Researcher: The target is a DUF4440 domain-containing protein from Actinoplanes, possibly a single domain of it: MQHEVAAAFEAYEKALISNDVEAILGFFAAGAVRYGLADQQVGLEEQRRWRLAQPPLPPGRFLRDTIISPYGDQVVVVNTRFGYPGRDVLGRQSQTWVRLPEGWRIVAAHVSEPLP

The starting nanobody, numbered sequentially along the chain, is: QVKLEESGGGLVQAGGSLRLSCAASERTFDFFPSAWFRQAPGAEREFVAVIFELSGVAYYADSVKGRFTISRDNAKVTVYLQMNNLKREDTAVYFCAVAVEPGPGELPSDYDYWGQGTQVTVSS

The predicted pose of the binder on its target:
């Protein structure tokens, strides 16, 4: 169970780095809610529209302090911090993954940065 | 081409420790998830541990959890398997492996490149 979500999370992060919009969306449940730094999306179509309008992430994205926390056998929470070379501030990413008939899917995601 | 080379195997008494190393061509462990498998005589290769390339999260077979630790060096040119409190059933040839696809599981078929193996023998 935790291995499956850890594997899915790695695949999600690789899709994110490669800006593969359809692959990224495949990790989300149909009704997933995502709050980004300055944006939000309710459902896959809002997320698709937003991601297609965004440039690729800056190169060199790295992760720190990834924590994968199971709550029963149907829910896993993934928390991580992310950064880019040349930036002092690390972002924070929280995702709730649930076991659905089609596989593990993100149902809620939140991205934040500490205030100056 | 990914080239993997294990070292650190040998003979050790039960209760002892060994550290295995897997050296790879440059930046292999920066890009690819890495695992250790083992094969006892007459058995199939079995999963021991995996470390994911982006998160650094590691997972272990139940039989080794709490005794073995997979890790990488800071330069990510070497993957290690620290084996503590070794038991006779840990006797096997240990293989380093990497997957080119993200998110490999615990099956040998999930992995694309393999080292030649290093023998670990645990005596009583």
């Amino acid at each position: 169970m935790q291995h499956e979500v850890a594997a899915a999370f790695e695949a999600y992060e690789k899709a994110l780095i490669s800006n593969d919009v359809e692959a990224i969306l495949g990790f989300f449940a149909a009704g997933a809610v995502r709050y980004g730094l300055a944006d939000q999306q309710v459902g896959l179509e809002e997320q698709r529209r937003w991601r297609l309008a965004q440039p690729p992430l800056p190169p060199g994205r790295f992760l720190r302090d990834t924590i994968i926390s199971p709550y029963g056998d149907q829910v896993v929470v993934v928390n991580t911090r992310f950064g880019y070379p040349g930036r002092d501030v690390l972002g924070r990413q929280s995702q709730t993954w649930v076991r659905l008939p089609e596989g593990w899917r993100i149902v809620a995601a939140h991205v934040s940065e500490p205030l100056p | 081409q990914v080239k993997l080379e294990e070292s650190g195997g040998g003979l050790v008494q039960a209760g002892g420790s060994l550290r295995l190393s897997c050296a790879a061509s440059e930046r292999t462990f920066d890009f690819f998830p890495s695992a250790w498998f083992r094969q006892a005589p007459g058995a199939e290769r079995e999963f021991v541990a995996v470390i994911f390339e982006l998160s650094g999260v590691a997972y272990y077979a139940d039989s080794v959890k709490g005794r073995f630790t997979i890790s990488r060096d800071n330069a990510k040119v070497t993957v290690y398997l620290q084996m503590n409190n070794l038991k006779r059933e840990d006797t096997a040839v240990y293989f380093c492996a990497v997957a080119v696809e993200p998110g490999p599981g615990e099956l040998p078929s999930d992995y694309d490149y393999w080292g030649q193996g290093t023998q670990v023998t645990v005596s009583s």

Modeller: All structures and binding effects discussed here come from computation, not from laboratory measurement.

Researcher: The first trial changes F to S at position 29, in the binder's CDR1. What happens?

Modeller: The modelled interaction gets stronger, and this becomes the running best. Neither residue holds a steady target contact, so the effect seems indirect. Binder F32 and F47 pick up packing against the target, while F31 and P102 lose their contacts with target K14.

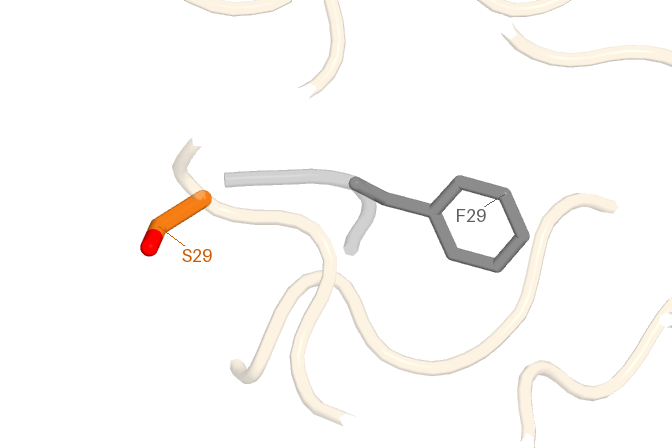
F to S at position 29, with no target residue near enough to draw; close-ups show old side chains gray, new ones orange and target residues blue. These views use one predicted model apiece and draw its polar contacts as dashes; a bond that most other predictions lack is treated as absent in the text.

Researcher: What about S to N at position 55, in CDR2?

Modeller: The calculation strongly disfavors it. Binder S55 sits against target F9 and T66 and makes a backbone hydrogen bond to target E10. With asparagine, no reliable binding arrangement emerges, possibly because the larger amide does not fit.

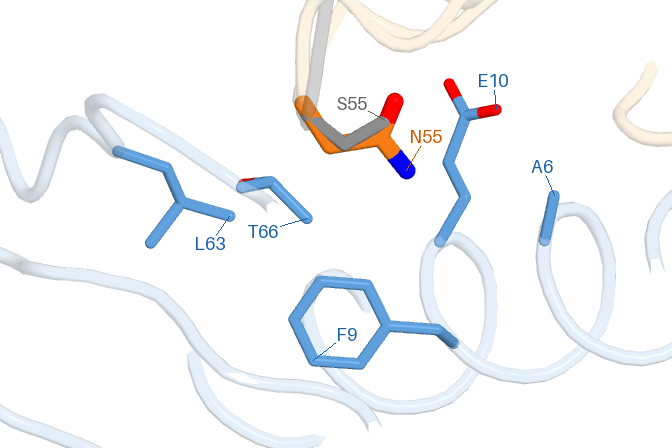
S to N at position 55, with target F9, E10 and T66.

Researcher: Next come S to E at position 55, V to A at position 57 and P to K at position 102.

Modeller: Together they are predicted to be very harmful, leaving the binder's placement uncertain. Glutamate could repel target E10, alanine offers less surface to target T66 and I68, and lysine replaces a CDR3 proline resting on target A11. Their separate effects are unknown.

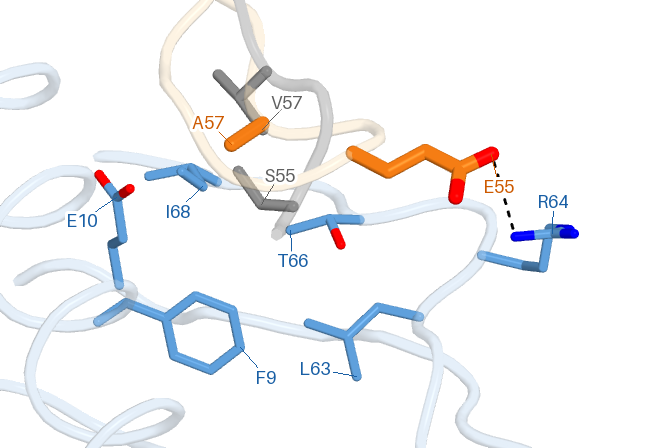
S to E at position 55 and V to A at position 57, with target E10, T66 and I68.

Researcher: And E to Q at position 106, in CDR3?

Modeller: It is predicted to be harmless but no real help, so the running best keeps glutamate. Glutamine still lies against target H3 but loses the hydrogen bond to it, which suggests that bond contributes little.

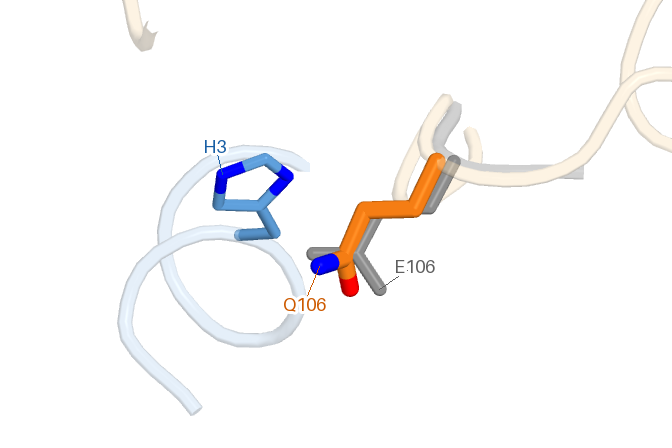
E to Q at position 106, with target H3.

Researcher: Suppose we combine S to A at position 55, Y to N at position 59 and E to H at position 106.

Modeller: The predicted effect is strongly negative, with no dependable model of the complex. The binder gives up a serine hydroxyl near target E10, a CDR2 ring covering target Q2, H3 and A6, and a glutamate bonded to that H3. No single substitution can be blamed.

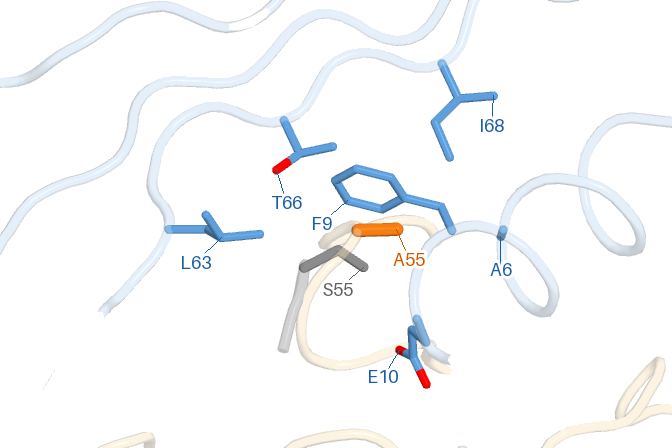
S to A at position 55, with target F9, E10 and T66.

Researcher: How about F to Y at position 52 and E to K at position 53, both in CDR2, with E to L at position 106?

Modeller: The calculation favors this set, and all three enter the running best. Binder Y52 keeps contact with target A6 and E10 but leaves A7. Binder K53 retains the backbone hydrogen bond to target E10 and may ease charge repulsion there, while L106 only grazes target H3. Binder E101 also gains a salt bridge to target K14. This trial cannot apportion the credit.

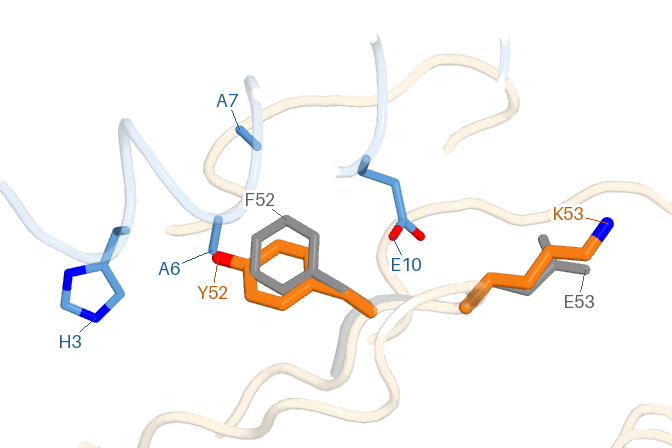
F to Y at position 52 and E to K at position 53, with target A6, A7 and E10.

Researcher: What does reversing just one, Y to F at position 52, do?

Modeller: The modelled interaction gets much weaker. Phenylalanine regains contact with target A7, but the salt bridge from binder E101 to target K14 disappears. The tyrosine hydroxyl therefore matters in this background, perhaps by positioning the loops, though it shows no hydrogen bond to the target.

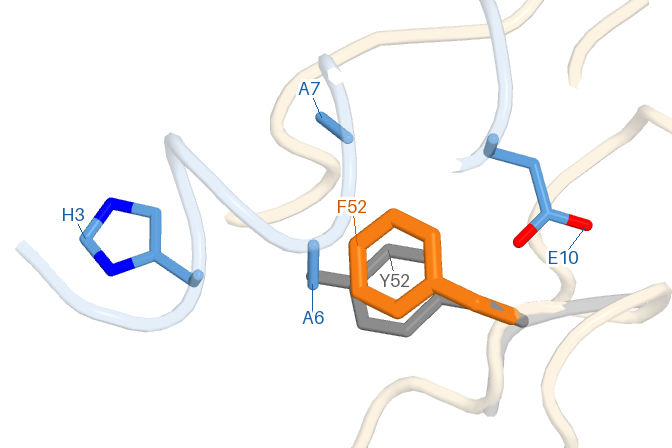
Y to F at position 52, with target A6, A7 and E10.

Researcher: Now take L to R at position 54, in CDR2.

Modeller: That is heavily disfavored by the calculation. Leucine nestles against target E10, E13 and L63, with a backbone hydrogen bond to that E10. With arginine the binder docks differently, and the residue merely brushes target D20. Despite the nearby acids, this site appears to prefer a compact nonpolar group.

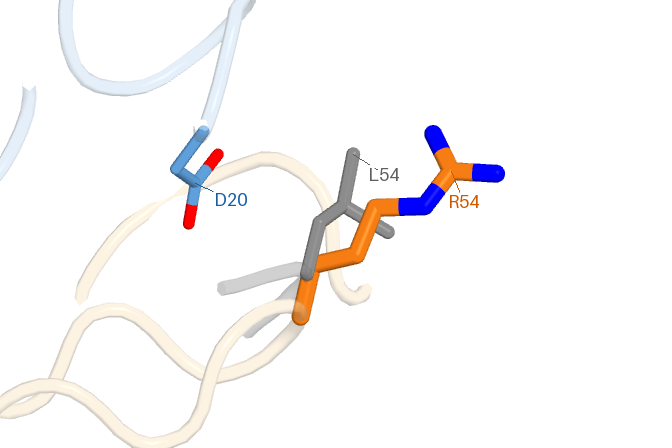
L to R at position 54, with target D20 and the old binder laid onto the new pose.

Researcher: The next trial has Y to H at position 52, Y to F at position 59 and P to G at position 102.

Modeller: The combination is predicted to do substantial harm, and no convincing pose is found. It alters the binder's rings against target A6, E10 and H3, and removes the proline against target E10, A11 and K14. Lost packing or a looser CDR3 could contribute.

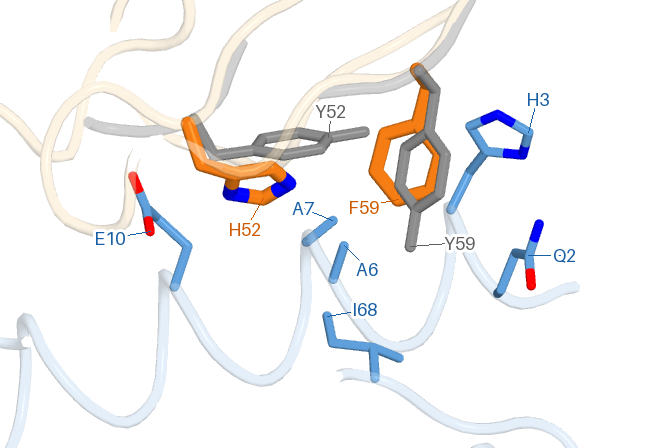
Y to H at position 52 and Y to F at position 59, on the earlier pose, with target H3, A6 and E10.

Researcher: What about V to L at position 57, in CDR2?

Modeller: The predicted effect is neutral, and valine stays. Valine touches target I68, and leucine reaches target T66 as well. This patch seems to accept either aliphatic side chain without rewarding the extra size.

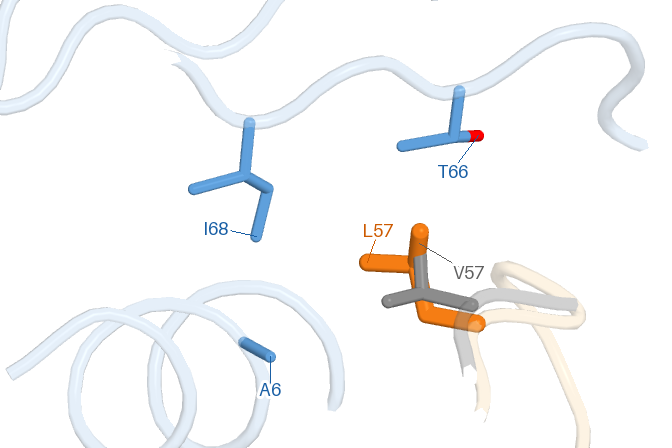
V to L at position 57, with target T66 and I68.

Researcher: And G to K at position 103, in CDR3?

Modeller: It is predicted to be helpful and joins the running best. Like glycine, lysine hardly reaches target A7. The gains are elsewhere: binder L54 meets target K14, binder S55 adds a hydrogen bond to target E10, and binder P104 settles against target H3. Replacing a flexible glycine may steady the loop.

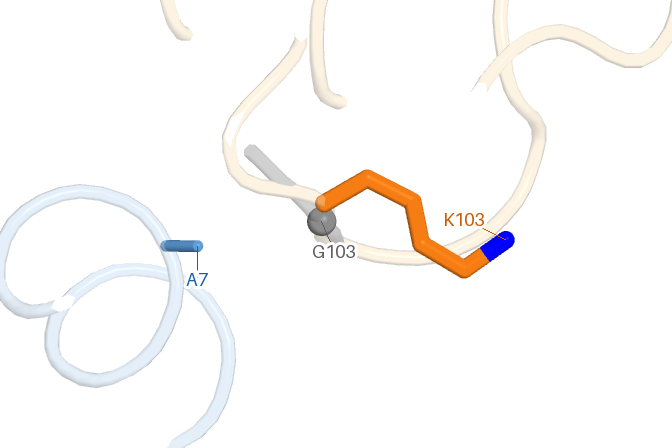
G to K at position 103, with target A7.

Researcher: How does E to G at position 101, in the same loop, fare?

Modeller: The modelled interaction weakens sharply. The salt bridge to target K14 goes, and glycine makes no lasting contact. Binder P102 also loses target E10, and binder P104 loses target A7, so the glutamate probably both pairs with the lysine and helps seat CDR3.

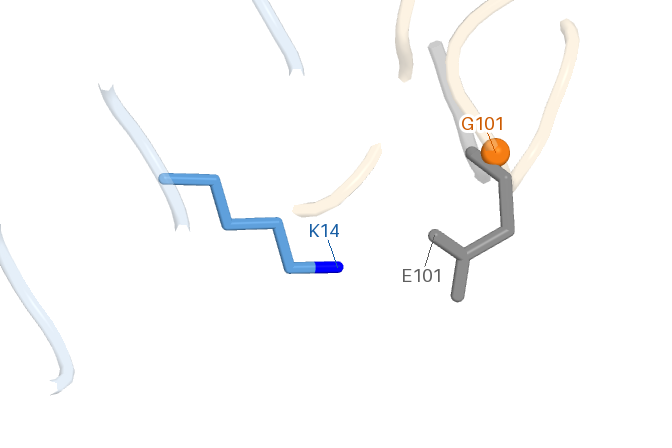
E to G at position 101, with target K14.

Researcher: What happens with Y to H at position 59?

Modeller: The predicted effect is large and negative. Tyrosine lies against target Q2 and H3, at the start of the helix. The binder now shifts to another pose, with histidine against target E10 and A11. The smaller ring may be unable to anchor the original arrangement.

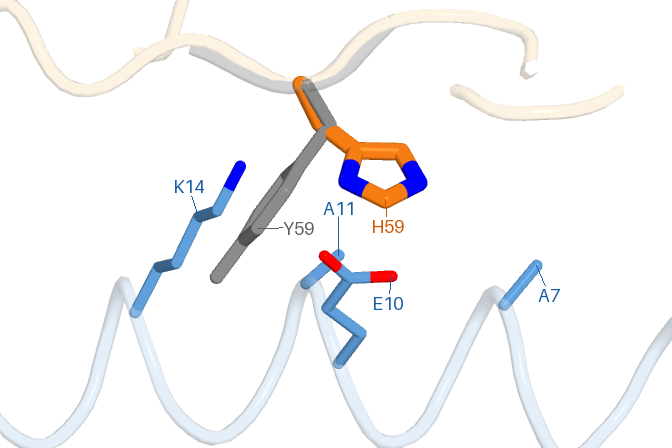
Y to H at position 59, with target E10 and A11 and the old binder laid onto the new pose.

Researcher: And Y to R at position 59?

Modeller: The calculation strongly disfavors this too, and yields no trustworthy pose. Arginine is long, but flexible and charged. Taken with histidine, it suggests that target Q2 and H3 suit a broad, neutral aromatic ring.

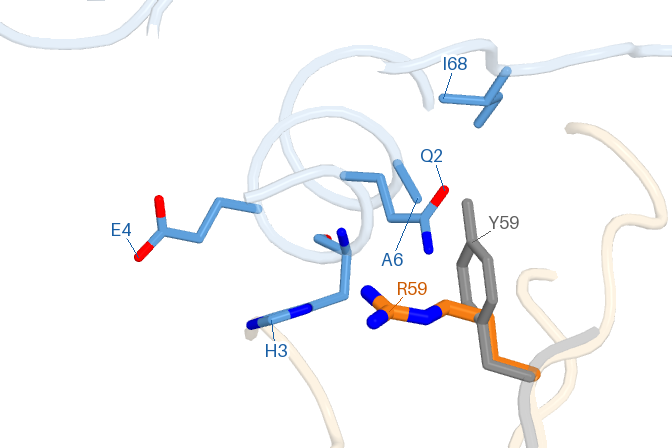
Y to R at position 59, on the earlier pose, with target Q2 and H3.

Researcher: What does Y to E at position 52 do?

Modeller: It makes the modelled interaction far weaker. Glutamate loses the ring's contact with target A6 and puts a negative charge beside target E10, where repulsion is likely. Binder L54 also loses target K14. New contacts from binder Y59 to target Q2 and A6 do not compensate.

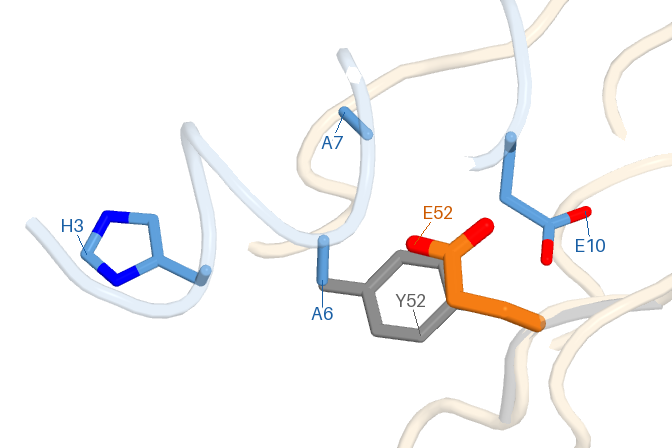
Y to E at position 52, with target A6 and E10.

Researcher: Consider Y to W at position 52, L to I at position 54 and S to Q at position 55.

Modeller: These are predicted to be severely harmful together, and the binding geometry becomes uncertain. All three original residues contact target E10. Two larger side chains and a differently branched one may crowd this cluster, but none is tested alone.

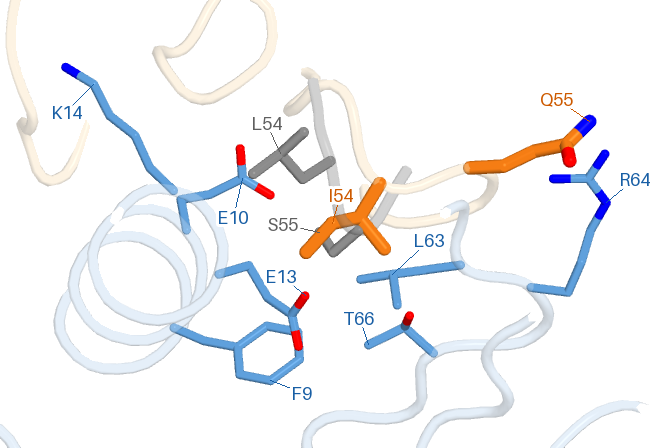
L to I at position 54 and S to Q at position 55, on the earlier pose, with target F9, E10 and E13.

Researcher: What about P to S at position 102?

Modeller: Its predicted effect is strongly negative. Serine gains a hydrogen bond to the backbone of target A7 but gives up proline's packing against target E10 and A11. Binder L54 also loses target I17. The rigid, nonpolar ring seems worth more than the new bond.

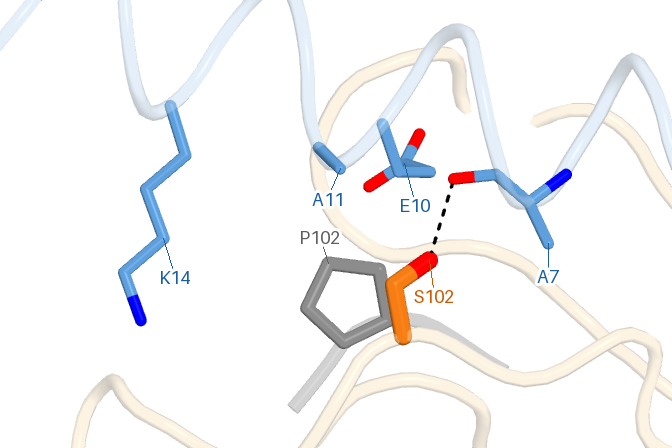
P to S at position 102, with target A7, E10 and A11.

Researcher: How does S to N at position 55 fare on the current running best?

Modeller: Again it is strongly disfavored by the calculation, with no reliable pose. Serine here hydrogen bonds to target E10, makes backbone bonds to target E10 and T66, and fits against target F9. Alanine also fared poorly, though only in combination, so both small size and the hydroxyl may matter.

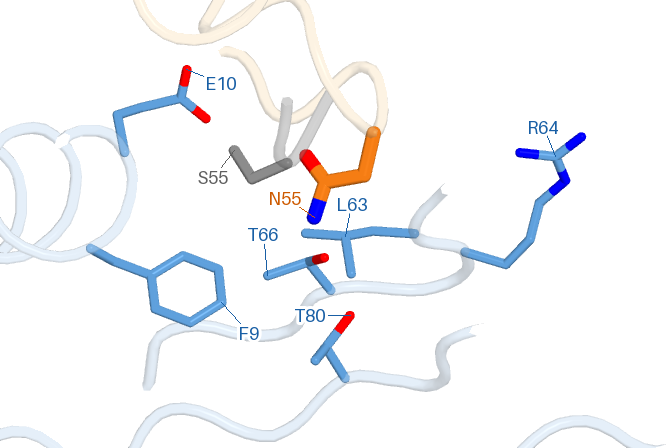
S to N at position 55, on the earlier pose, with target F9, E10 and T66.

Researcher: Which design is best overall?

Modeller: The one carrying F to S at position 29, F to Y at position 52, E to K at position 53, G to K at position 103 and E to L at position 106. Its modelled interaction is much stronger than the starting design's, and its interface is confidently predicted.

Its sequence is: QVKLEESGGGLVQAGGSLRLSCAASERTSDFFPSAWFRQAPGAEREFVAVIYKLSGVAYYADSVKGRFTISRDNAKVTVYLQMNNLKREDTAVYFCAVAVEPKPGLLPSDYDYWGQGTQVTVSS

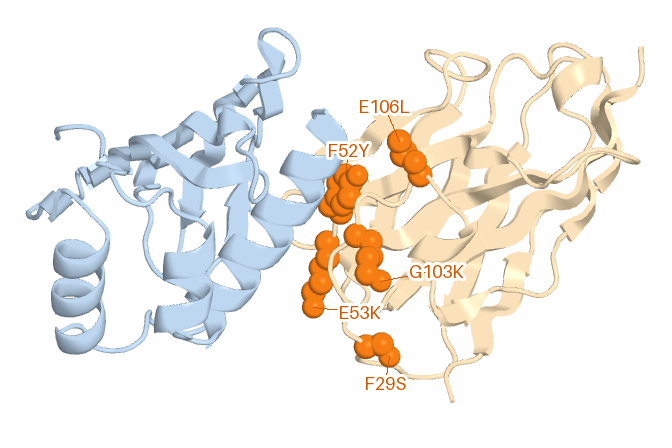
The whole final complex, with the target pale blue, the binder pale orange and side chains that differ from the start as orange spheres.

Researcher: What does this target want from a binder?

Modeller: The predictions favor covering the target's helix from Q2 to I17, plus nearby T66 and I68. Binder CDR2 surrounds target E10, with tyrosine at 52, a backbone hydrogen bond from 53, nonpolar leucine at 54 and small, hydrogen-bonding serine at 55. Binder position 57 accepts valine or leucine, and tyrosine at 59 covers target Q2 and H3.

In CDR3, they favor glutamate at 101 pairing with target K14, proline at 102 against target E10 and A11, and lysine over glycine at 103, probably for indirect reasons. Position 106 appears more tolerant.

They disfavor an acid or loss of the hydroxyl at binder position 52, arginine at 54, larger side chains at 55, histidine or arginine at 59, losing the acid at 101, and trading the proline at 102 for serine.